A nanobody against a putative quinol monooxygenase

We start with a nanobody lying across a patch of helix and strand on a putative quinol monooxygenase from Pseudomonas. The structures and binding effects described here are all predictions, and none has been measured.

Here is the target: MAIECVNTIEIQLPACRSDVFAEYAQAHVLRLQRSPGCLDYVLARSSQVEHRWWLNGYWQSKALMESSFDGEAMAELLDDLIQNGATLSFGSFAPMAKAHGR

And here is the starting design: QVQLQESGGGLVQAGGSLRLSCAASGSISGAIIMGWYRQAPGKEREFVAAILRAGKLLYADSVKGRFTISRDNAKNTVYLQMNSLKPEDTAVYYCAVHGLSSSLGGYWGQGTQVTVSS

In silico complex, binder last:
Amino acid sequence: MAIECVNTIEIQLPACRSDVFAEYAQAHVLRLQRSPGCLDYVLARSSQVEHRWWLNGYWQSKALMESSFDGEAMAELLDDLIQNGATLSFGSFAPMAKAHGR
Amino acid sequence: QVQLQESGGGLVQAGGSLRLSCAASGSISGAIIMGWYRQAPGKEREFVAAILRAGKLLYADSVKGRFTISRDNAKNTVYLQMNSLKPEDTAVYYCAVHGLSSSLGGYWGQGTQVTVSS
Repeated sequence: MAIECVNTIEIQLPACRSDVFAEYAQAHVLRLQRSPGCLDYVLARSSQVEHRWWLNGYWQSKALMESSFDGEAMAELLDDLIQNGATLSFGSFAPMAKAHGR
Repeated sequence: QVQLQESGGGLVQAGGSLRLSCAASGSISGAIIMGWYRQAPGKEREFVAAILRAGKLLYADSVKGRFTISRDNAKNTVYLQMNSLKPEDTAVYYCAVHGLSSSLGGYWGQGTQVTVSS
């Protein structure tokens, strides 16, 4: 299975909201993983910046990744994050040509 | 590259209304989040309102029922209608657009001052 596209969501939360984020974020991650064309979606906590988290999605195609941003799972995640005071940054990447599948 | 220009700020008496506009130099229809933030002197920047790409509208609790966000994609413009203004709404209002494929971290305008007198 070749990864054609990667998206990132960088999340910075207020201290009072960050400690419980991993608990309620798991439900969001499961919903995102069900998106058509999603190979995986991973939540990671920064080891260097307090209250900073990363959500990374791995996709079969760019078109399916883009469609996910219009989906209900994404809207529910973003609503929750914004209402809890999150600062968000979005990234999109293509894998290097020589990584397992050209 | 997208540039954002806010307009419509000014001085208004409490209870009054203002409409802010944010004109983009290019298409913003692909953005994941289009919204407004504000910063009062000595305070951190805070979220005000946003439109998600799927069309969902989000508002901070402090402005719900008083402010309305909208967009006109043909004009590449986002609006913030502010009604029933309070002195606590006094701030510099910033337009921001996040999640365009050409930029990490989003695009921000220069800000427009809104002052609400008692």

Numbering runs sequentially along each chain, without an antibody scheme. In the binder's CDR1, Ile32 and Ile33 cover the target's hydrophobic Phe69, Ile82 and Phe90. CDR2 faces the helices, pairing Arg53 and Lys56 with acidic residues, while CDR3 reaches the target strand at Phe90 and Gly91. Each design is made from the best so far, which we call the template.

Next to this template, the variant with Ile33 to Glu and Ser103 to Asp is predicted to bind far worse. Ile33 rests on the target's Ile82 and Phe90, and Ser103 grazes Phe90. The variant cannot be placed reliably, but two carboxylates probably suit this oily surface poorly.

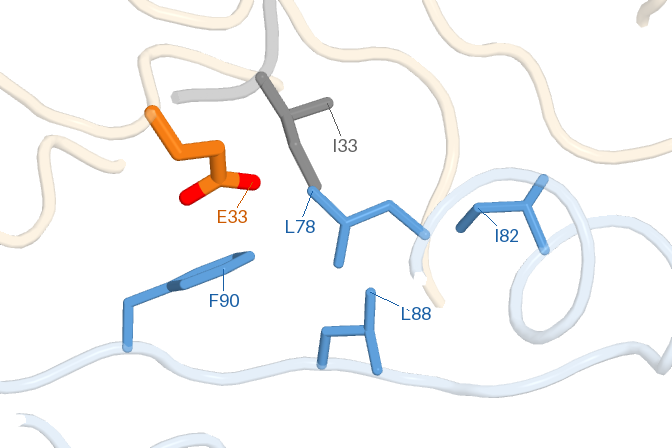
Ile33 to Glu, with the old side chain gray, the new one orange, and target Leu78, Ile82, Leu88 and Phe90 blue. Here and below, any dashes link polar atoms that lie close in one sampled model; the discussion ignores those that don't recur across predictions.

The prediction for Leu58 to Ile with Gly105 to Ala is a gain in binding. Position 58 stays against the target's Asp79 and trades Ile82 for Gln83, while Ala105 makes no lasting contact. Elsewhere, the binder's Leu100 settles onto target Met65, Phe69 and Phe90. That burial may outweigh two losses, Arg53's salt bridge to target Glu66 and Leu104's contact with target Gly91. Both mutations enter the template.

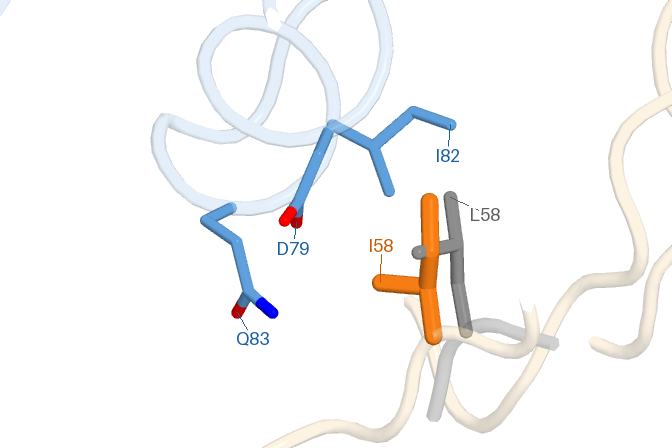
Leu58 to Ile beside target Asp79, Ile82 and Gln83.

Were the binder to take on Arg53 to Trp and Ile58 to Gln, we would expect a large loss of binding. Arg53 hydrogen-bonds to the target's Glu66 backbone and pairs with its Asp70. No dependable pose emerges, but tryptophan cannot supply that charge, and glutamine makes a packing position polar.

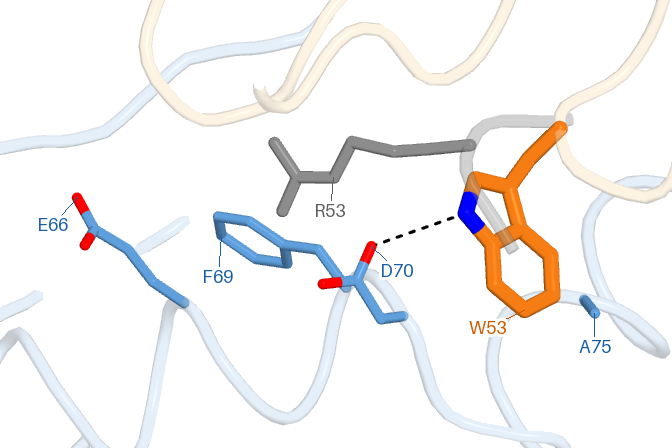
Arg53 to Trp beside target Glu66, Phe69, Asp70 and Ala75.

With Leu52 to Phe and Ile58 to Val, predicted affinity is far below the template's. Leu52 fits against the target's Ala75 and Leu78, where a ring may be too bulky, and valine shortens the reach toward its Asp79 and Gln83. Without a trustworthy pose, both ideas remain guesses.

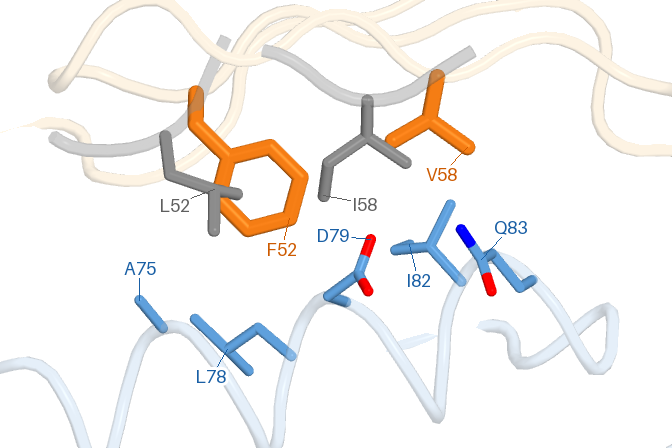
Leu52 to Phe and Ile58 to Val beside target Ala75, Leu78, Asp79, Ile82 and Gln83.

Compared with the template, the design with Leu52 to Ile and Leu100 to Tyr is predicted to bind far worse. Ile52 keeps the same partners. Tyr100 gains a hydrogen bond to the target's Asn7 and touches its Ser92, but leaves its Met65. The larger, more polar ring may fit poorly despite the new bond, though either mutation could be responsible.

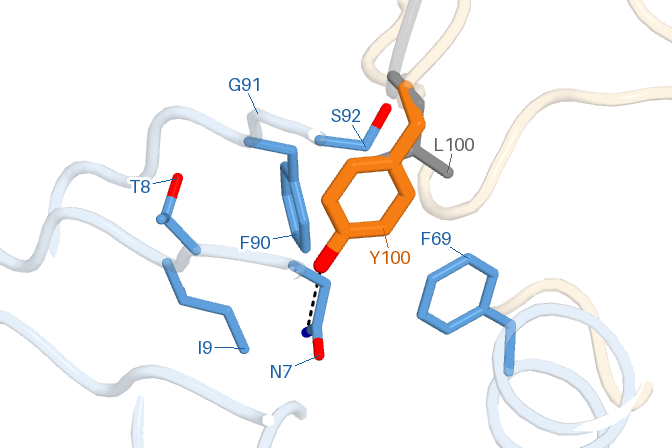
Leu100 to Tyr among target Asn7, Phe69, Phe90, Gly91 and Ser92.

The computed verdict on Gly99 to Leu with Gly106 to Thr is a large gain. Leu99 only brushes the target's Phe90, as glycine does, but Thr106 adds a hydrogen bond to the target's Leu88 backbone. The binder's His98 now bonds to that backbone too, Leu100 reaches target Ser92, and Ser101 pairs backbone to backbone with target Phe90. Replacing two flexible glycines plausibly steadies CDR3 along the strand. We carry both forward.

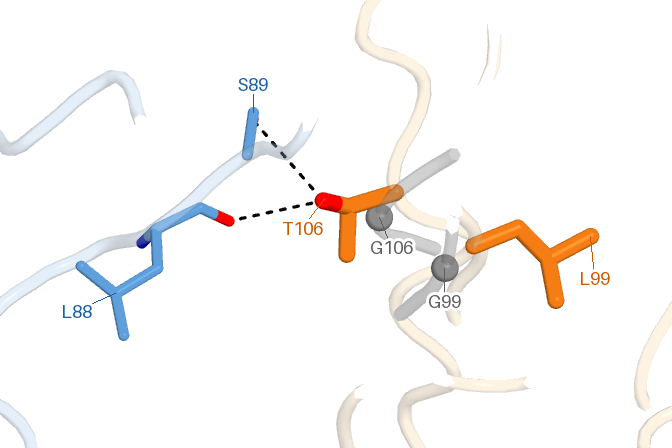
Gly106 to Thr and Gly99 to Leu with target Leu88 and Ser89.

If the binder took on Ile58 to Pro and Thr106 to Arg, the predicted result would be a loss of binding. Ile58 now lies on the target's Asp79 and Ile82, whereas proline meets only its Gln83. Arg106 keeps the bond to target Leu88 and adds contacts with Ser89 and Phe90 beside it. However, the binder's His98 loses its hydrogen bond, and Leu100 and Ser102 leave target Met65 and Phe93, which may cost more than arginine brings.

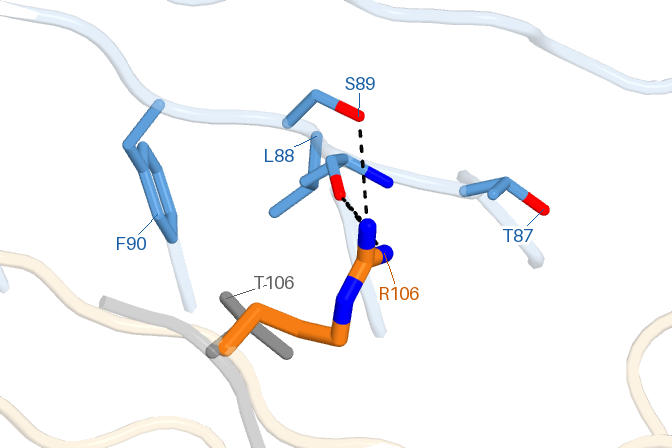
Thr106 to Arg near target Leu88, Ser89 and Phe90, with the old binder laid onto the new pose.

For Ile32 to Leu with Arg53 to His, modelled affinity is far lower. Leu32 still touches the target's Phe69 and Phe90. His53 offers target Asp70 a hydrogen bond in place of a salt bridge, and gives up the target's Glu66 and Phe69. A shorter, mostly neutral side chain seems a poor substitute here.

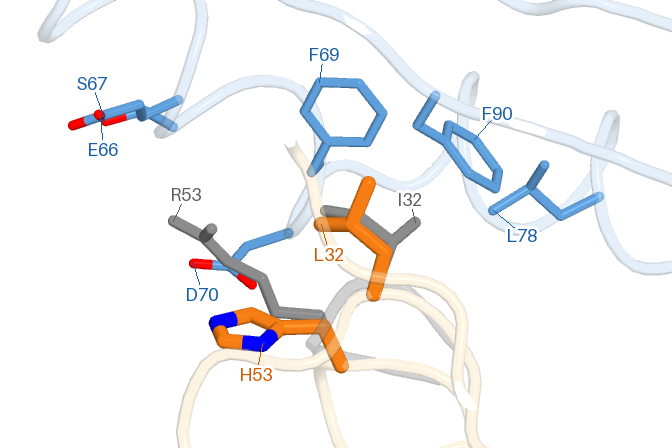
Arg53 to His and Ile32 to Leu with target Glu66, Phe69, Asp70 and Phe90.

Set against the template, the variant with Leu52 to Val and Ile58 to Glu is expected to bind far worse. Its placement is uncertain, but valine may fall short of the target's Ala75 and Leu78, and glutamate would put a like charge beside its Asp79.

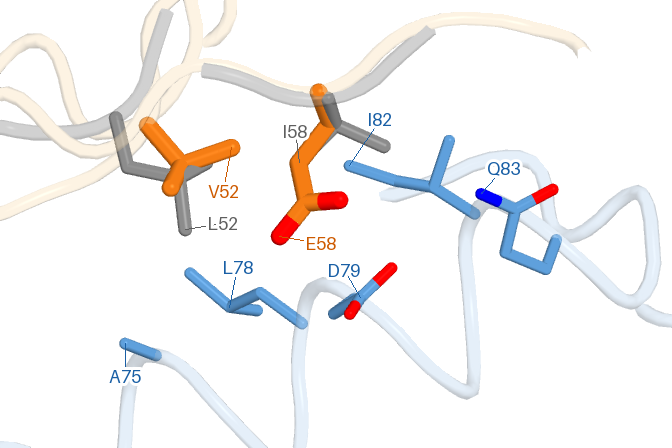
Leu52 to Val and Ile58 to Glu, laid onto the earlier pose, near target Ala75, Leu78, Asp79 and Ile82.

The prediction for Arg53 to Ser with Ser101 to Asn is a large loss. The binder sits differently, with Ser53 bonding to the target's Asp79 instead of its Glu66 and Asp70. Ser101's backbone bonds to target Phe90 and Ser92 vanish, and Asn101 merely skims target Phe69 and Asp70. Two anchors appear to go at once.

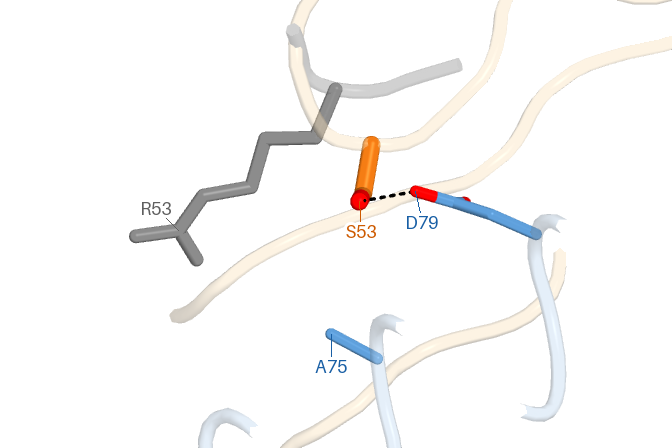
Arg53 to Ser near target Ala75 and Asp79, with the old binder laid onto the new pose.

Were we to make Arg53 to Tyr and Thr106 to Trp, predicted binding would fall sharply. Both original side chains hydrogen-bond to the target's backbone, at Glu66 and Leu88 respectively. Bulky rings may be unable to reproduce that geometry, although we have no reliable pose to check.

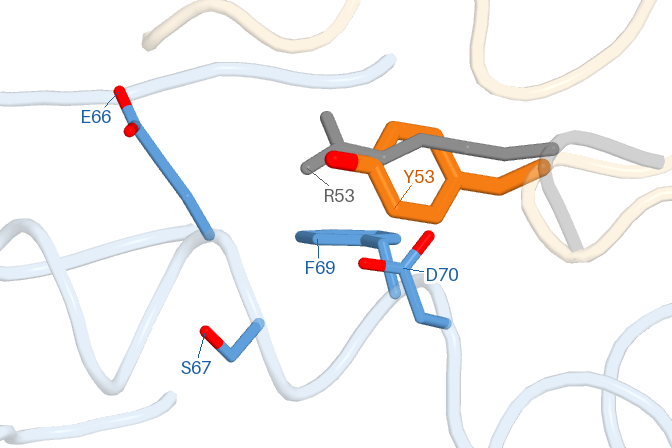
Arg53 to Tyr, laid onto the earlier pose, near target Glu66, Phe69 and Asp70.

With Leu52 to Tyr and Tyr59 to Asn, computed affinity is far lower than the template's. Tyr52 keeps leucine's partners, extends to the target's Ile82 and hydrogen-bonds to its Asp79. Asn59 loses a faint touch on target Gln83, and the binder's Leu104 loses a backbone bond to target Ser89. The contacts do not readily explain so large a drop.

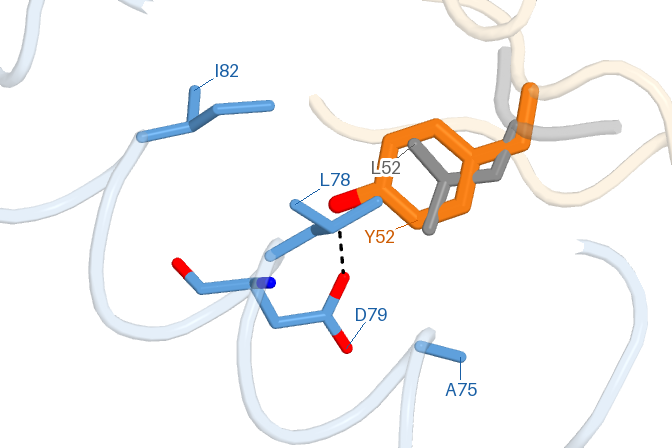
Leu52 to Tyr beside target Ala75, Leu78, Asp79 and Ile82.

Next to the template, the design with Arg53 to His and Leu99 to Ser is predicted to bind far worse. The pose changes, taking His53 to the target's Ala75 and Asp79, while Ser99 has no stable partner. As with serine at 53, losing the salt bridge to target Asp70 may let the binder shift.

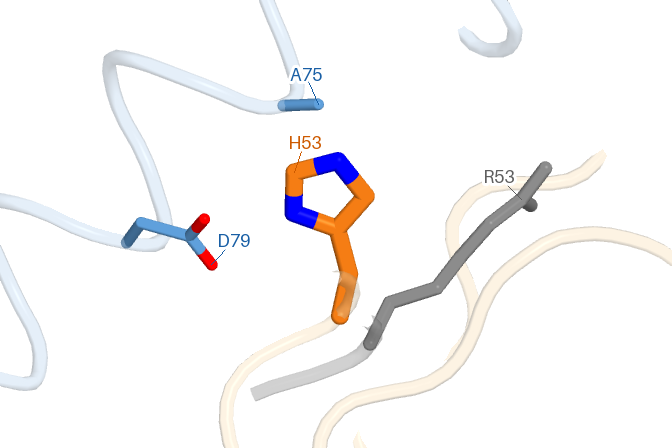
Arg53 to His near target Ala75 and Asp79, with the old binder laid onto the new pose.

The modelled outcome for Met34 to Leu with Ala54 to Pro is a gain. Position 34 has no steady hold on the target before or after, and proline leans on target Asp70 as alanine does. The binder's Lys56 even loses its packing against target Asp79, so contacts do not account for the improvement. Proline may stiffen CDR2, or leucine may improve the nanobody's internal packing. Both join the template.

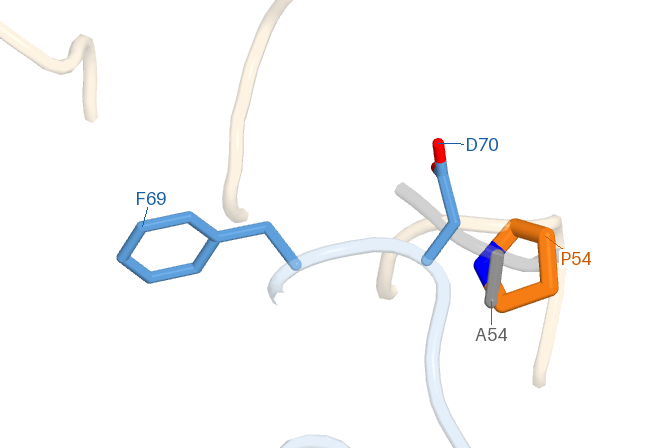
Ala54 to Pro beside target Phe69 and Asp70.

Should the binder take on Leu99 to Lys and Ser102 to Gly, the expected result is a large loss of binding. Lys99 loses leucine's light touch on target Phe90, Gly102 gives up target Phe93, and the binder's Leu100 leaves target Gly91. A new charge and a flexible glycine may together unsettle CDR3.

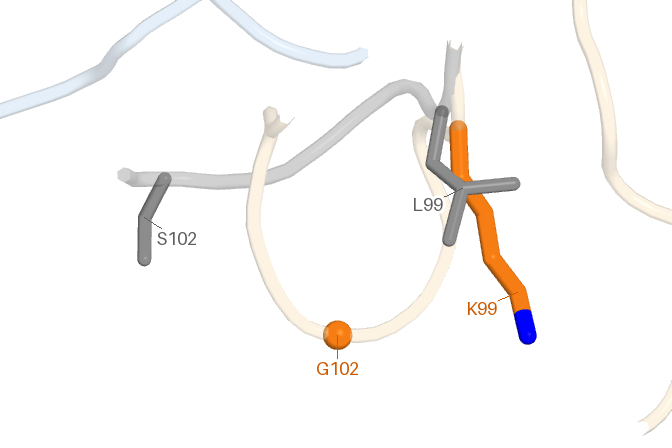
Ser102 to Gly and Leu99 to Lys, with the old binder laid onto the new pose and no target residue close enough to draw.

For Ser102 to Val with Leu104 to Ile, predicted affinity is far lower. Val102 only grazes the target's Phe93, and Ile104 keeps target Ser89 and Phe90 but loses Thr8 and Gly91. The binder's Ser101 also drops its backbone bond to Phe90, and Leu52 leaves target Leu78. Branching close to the backbone may distort CDR3.

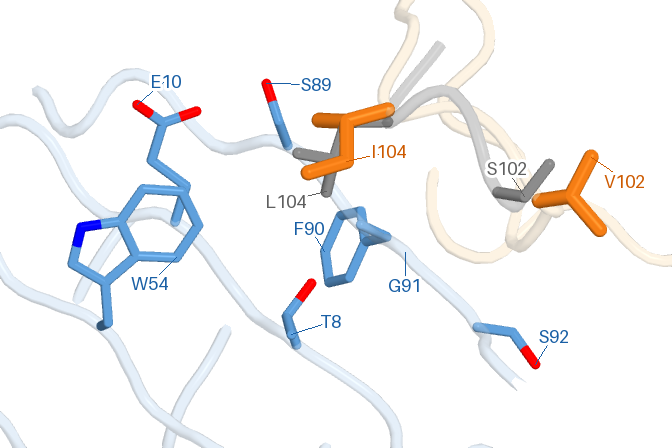
Leu104 to Ile and Ser102 to Val near target Thr8, Ser89, Phe90, Gly91 and Ser92.

Relative to the template, the variant with Leu52 to Ile and Leu100 to Asp is computed to bind far worse. Ile52 actually touches more of the helix. Asp100 hydrogen-bonds to the target's Ser92 but abandons its Met65, Phe69, Phe90 and Gly91. Uncovering that patch is a likely cause, although Ile52 accompanies both replacements of Leu100 and may share the blame.

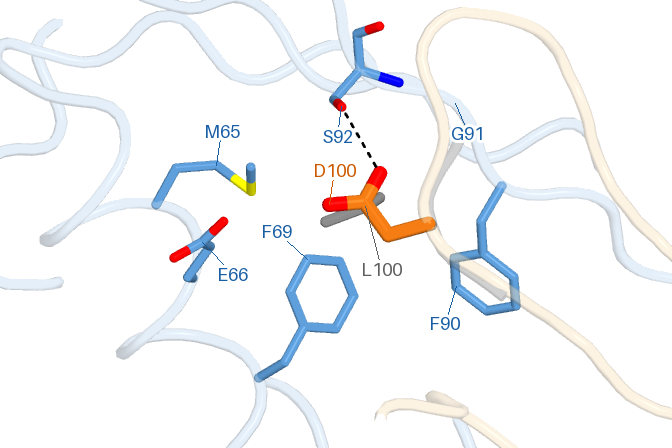
Leu100 to Asp among target Met65, Phe69, Phe90, Gly91 and Ser92.

The prediction for Ile32 to Leu with Tyr59 to Arg is a large loss. Leu32 holds the target's Phe69 but lets go of its Phe90. Arg59 lacks the backbone hydrogen bond that Tyr59 makes to target Gln83 in this template, and the binder's Leu52 slips off target Leu78. These separate losses may add up.

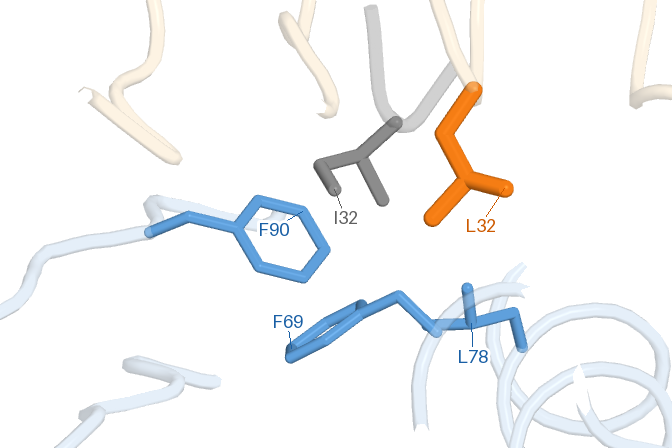
Ile32 to Leu beside target Phe69, Leu78 and Phe90.

The best design overall therefore carries Met34 to Leu, Ala54 to Pro, Leu58 to Ile, Gly99 to Leu, Gly105 to Ala and Gly106 to Thr. It is predicted to bind far better than the start, with a confidently modelled interface.

Its sequence is: QVQLQESGGGLVQAGGSLRLSCAASGSISGAIILGWYRQAPGKEREFVAAILRPGKLIYADSVKGRFTISRDNAKNTVYLQMNSLKPEDTAVYYCAVHLLSSSLATYWGQGTQVTVSS

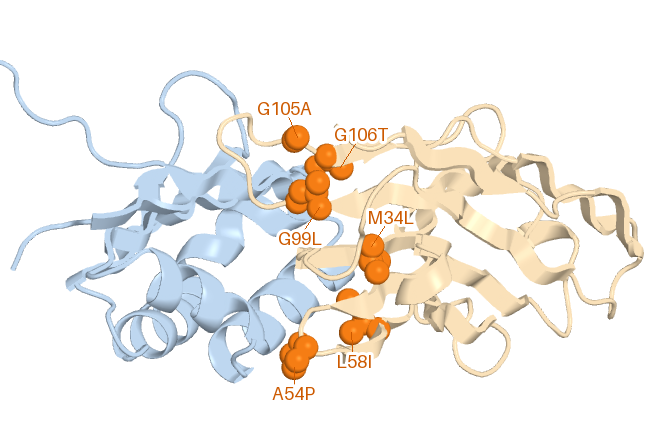
The final complex, with the target pale blue, the binder pale orange and the mutated side chains as orange spheres.

So what does this target want? Since the mutations come in pairs, single-position preferences are inferences. The predictions favor aliphatic side chains over the target's Phe69, Ile82 and Phe90, supplied by the binder's Ile32, Ile33 and Leu100, with framework Phe47 alongside. On the helices they favor the binder's Leu52 and Ile58 for packing, a compact Pro54, and positive charges at Arg53 and Lys56 facing target Asp70 and Asp79. Along the strand they favor a CDR3 with fewer glycines, hydrogen-bonded through His98, Ser101 and Thr106 and packed through Ser102 and Leu104.

They disfavor acids at the binder's hydrophobic positions 33, 58 and 100, any tested replacement of Arg53, and reshaping Ile32, Leu52 or Leu104. Above all, they argue against trading established packing and backbone bonds for an extra side-chain contact.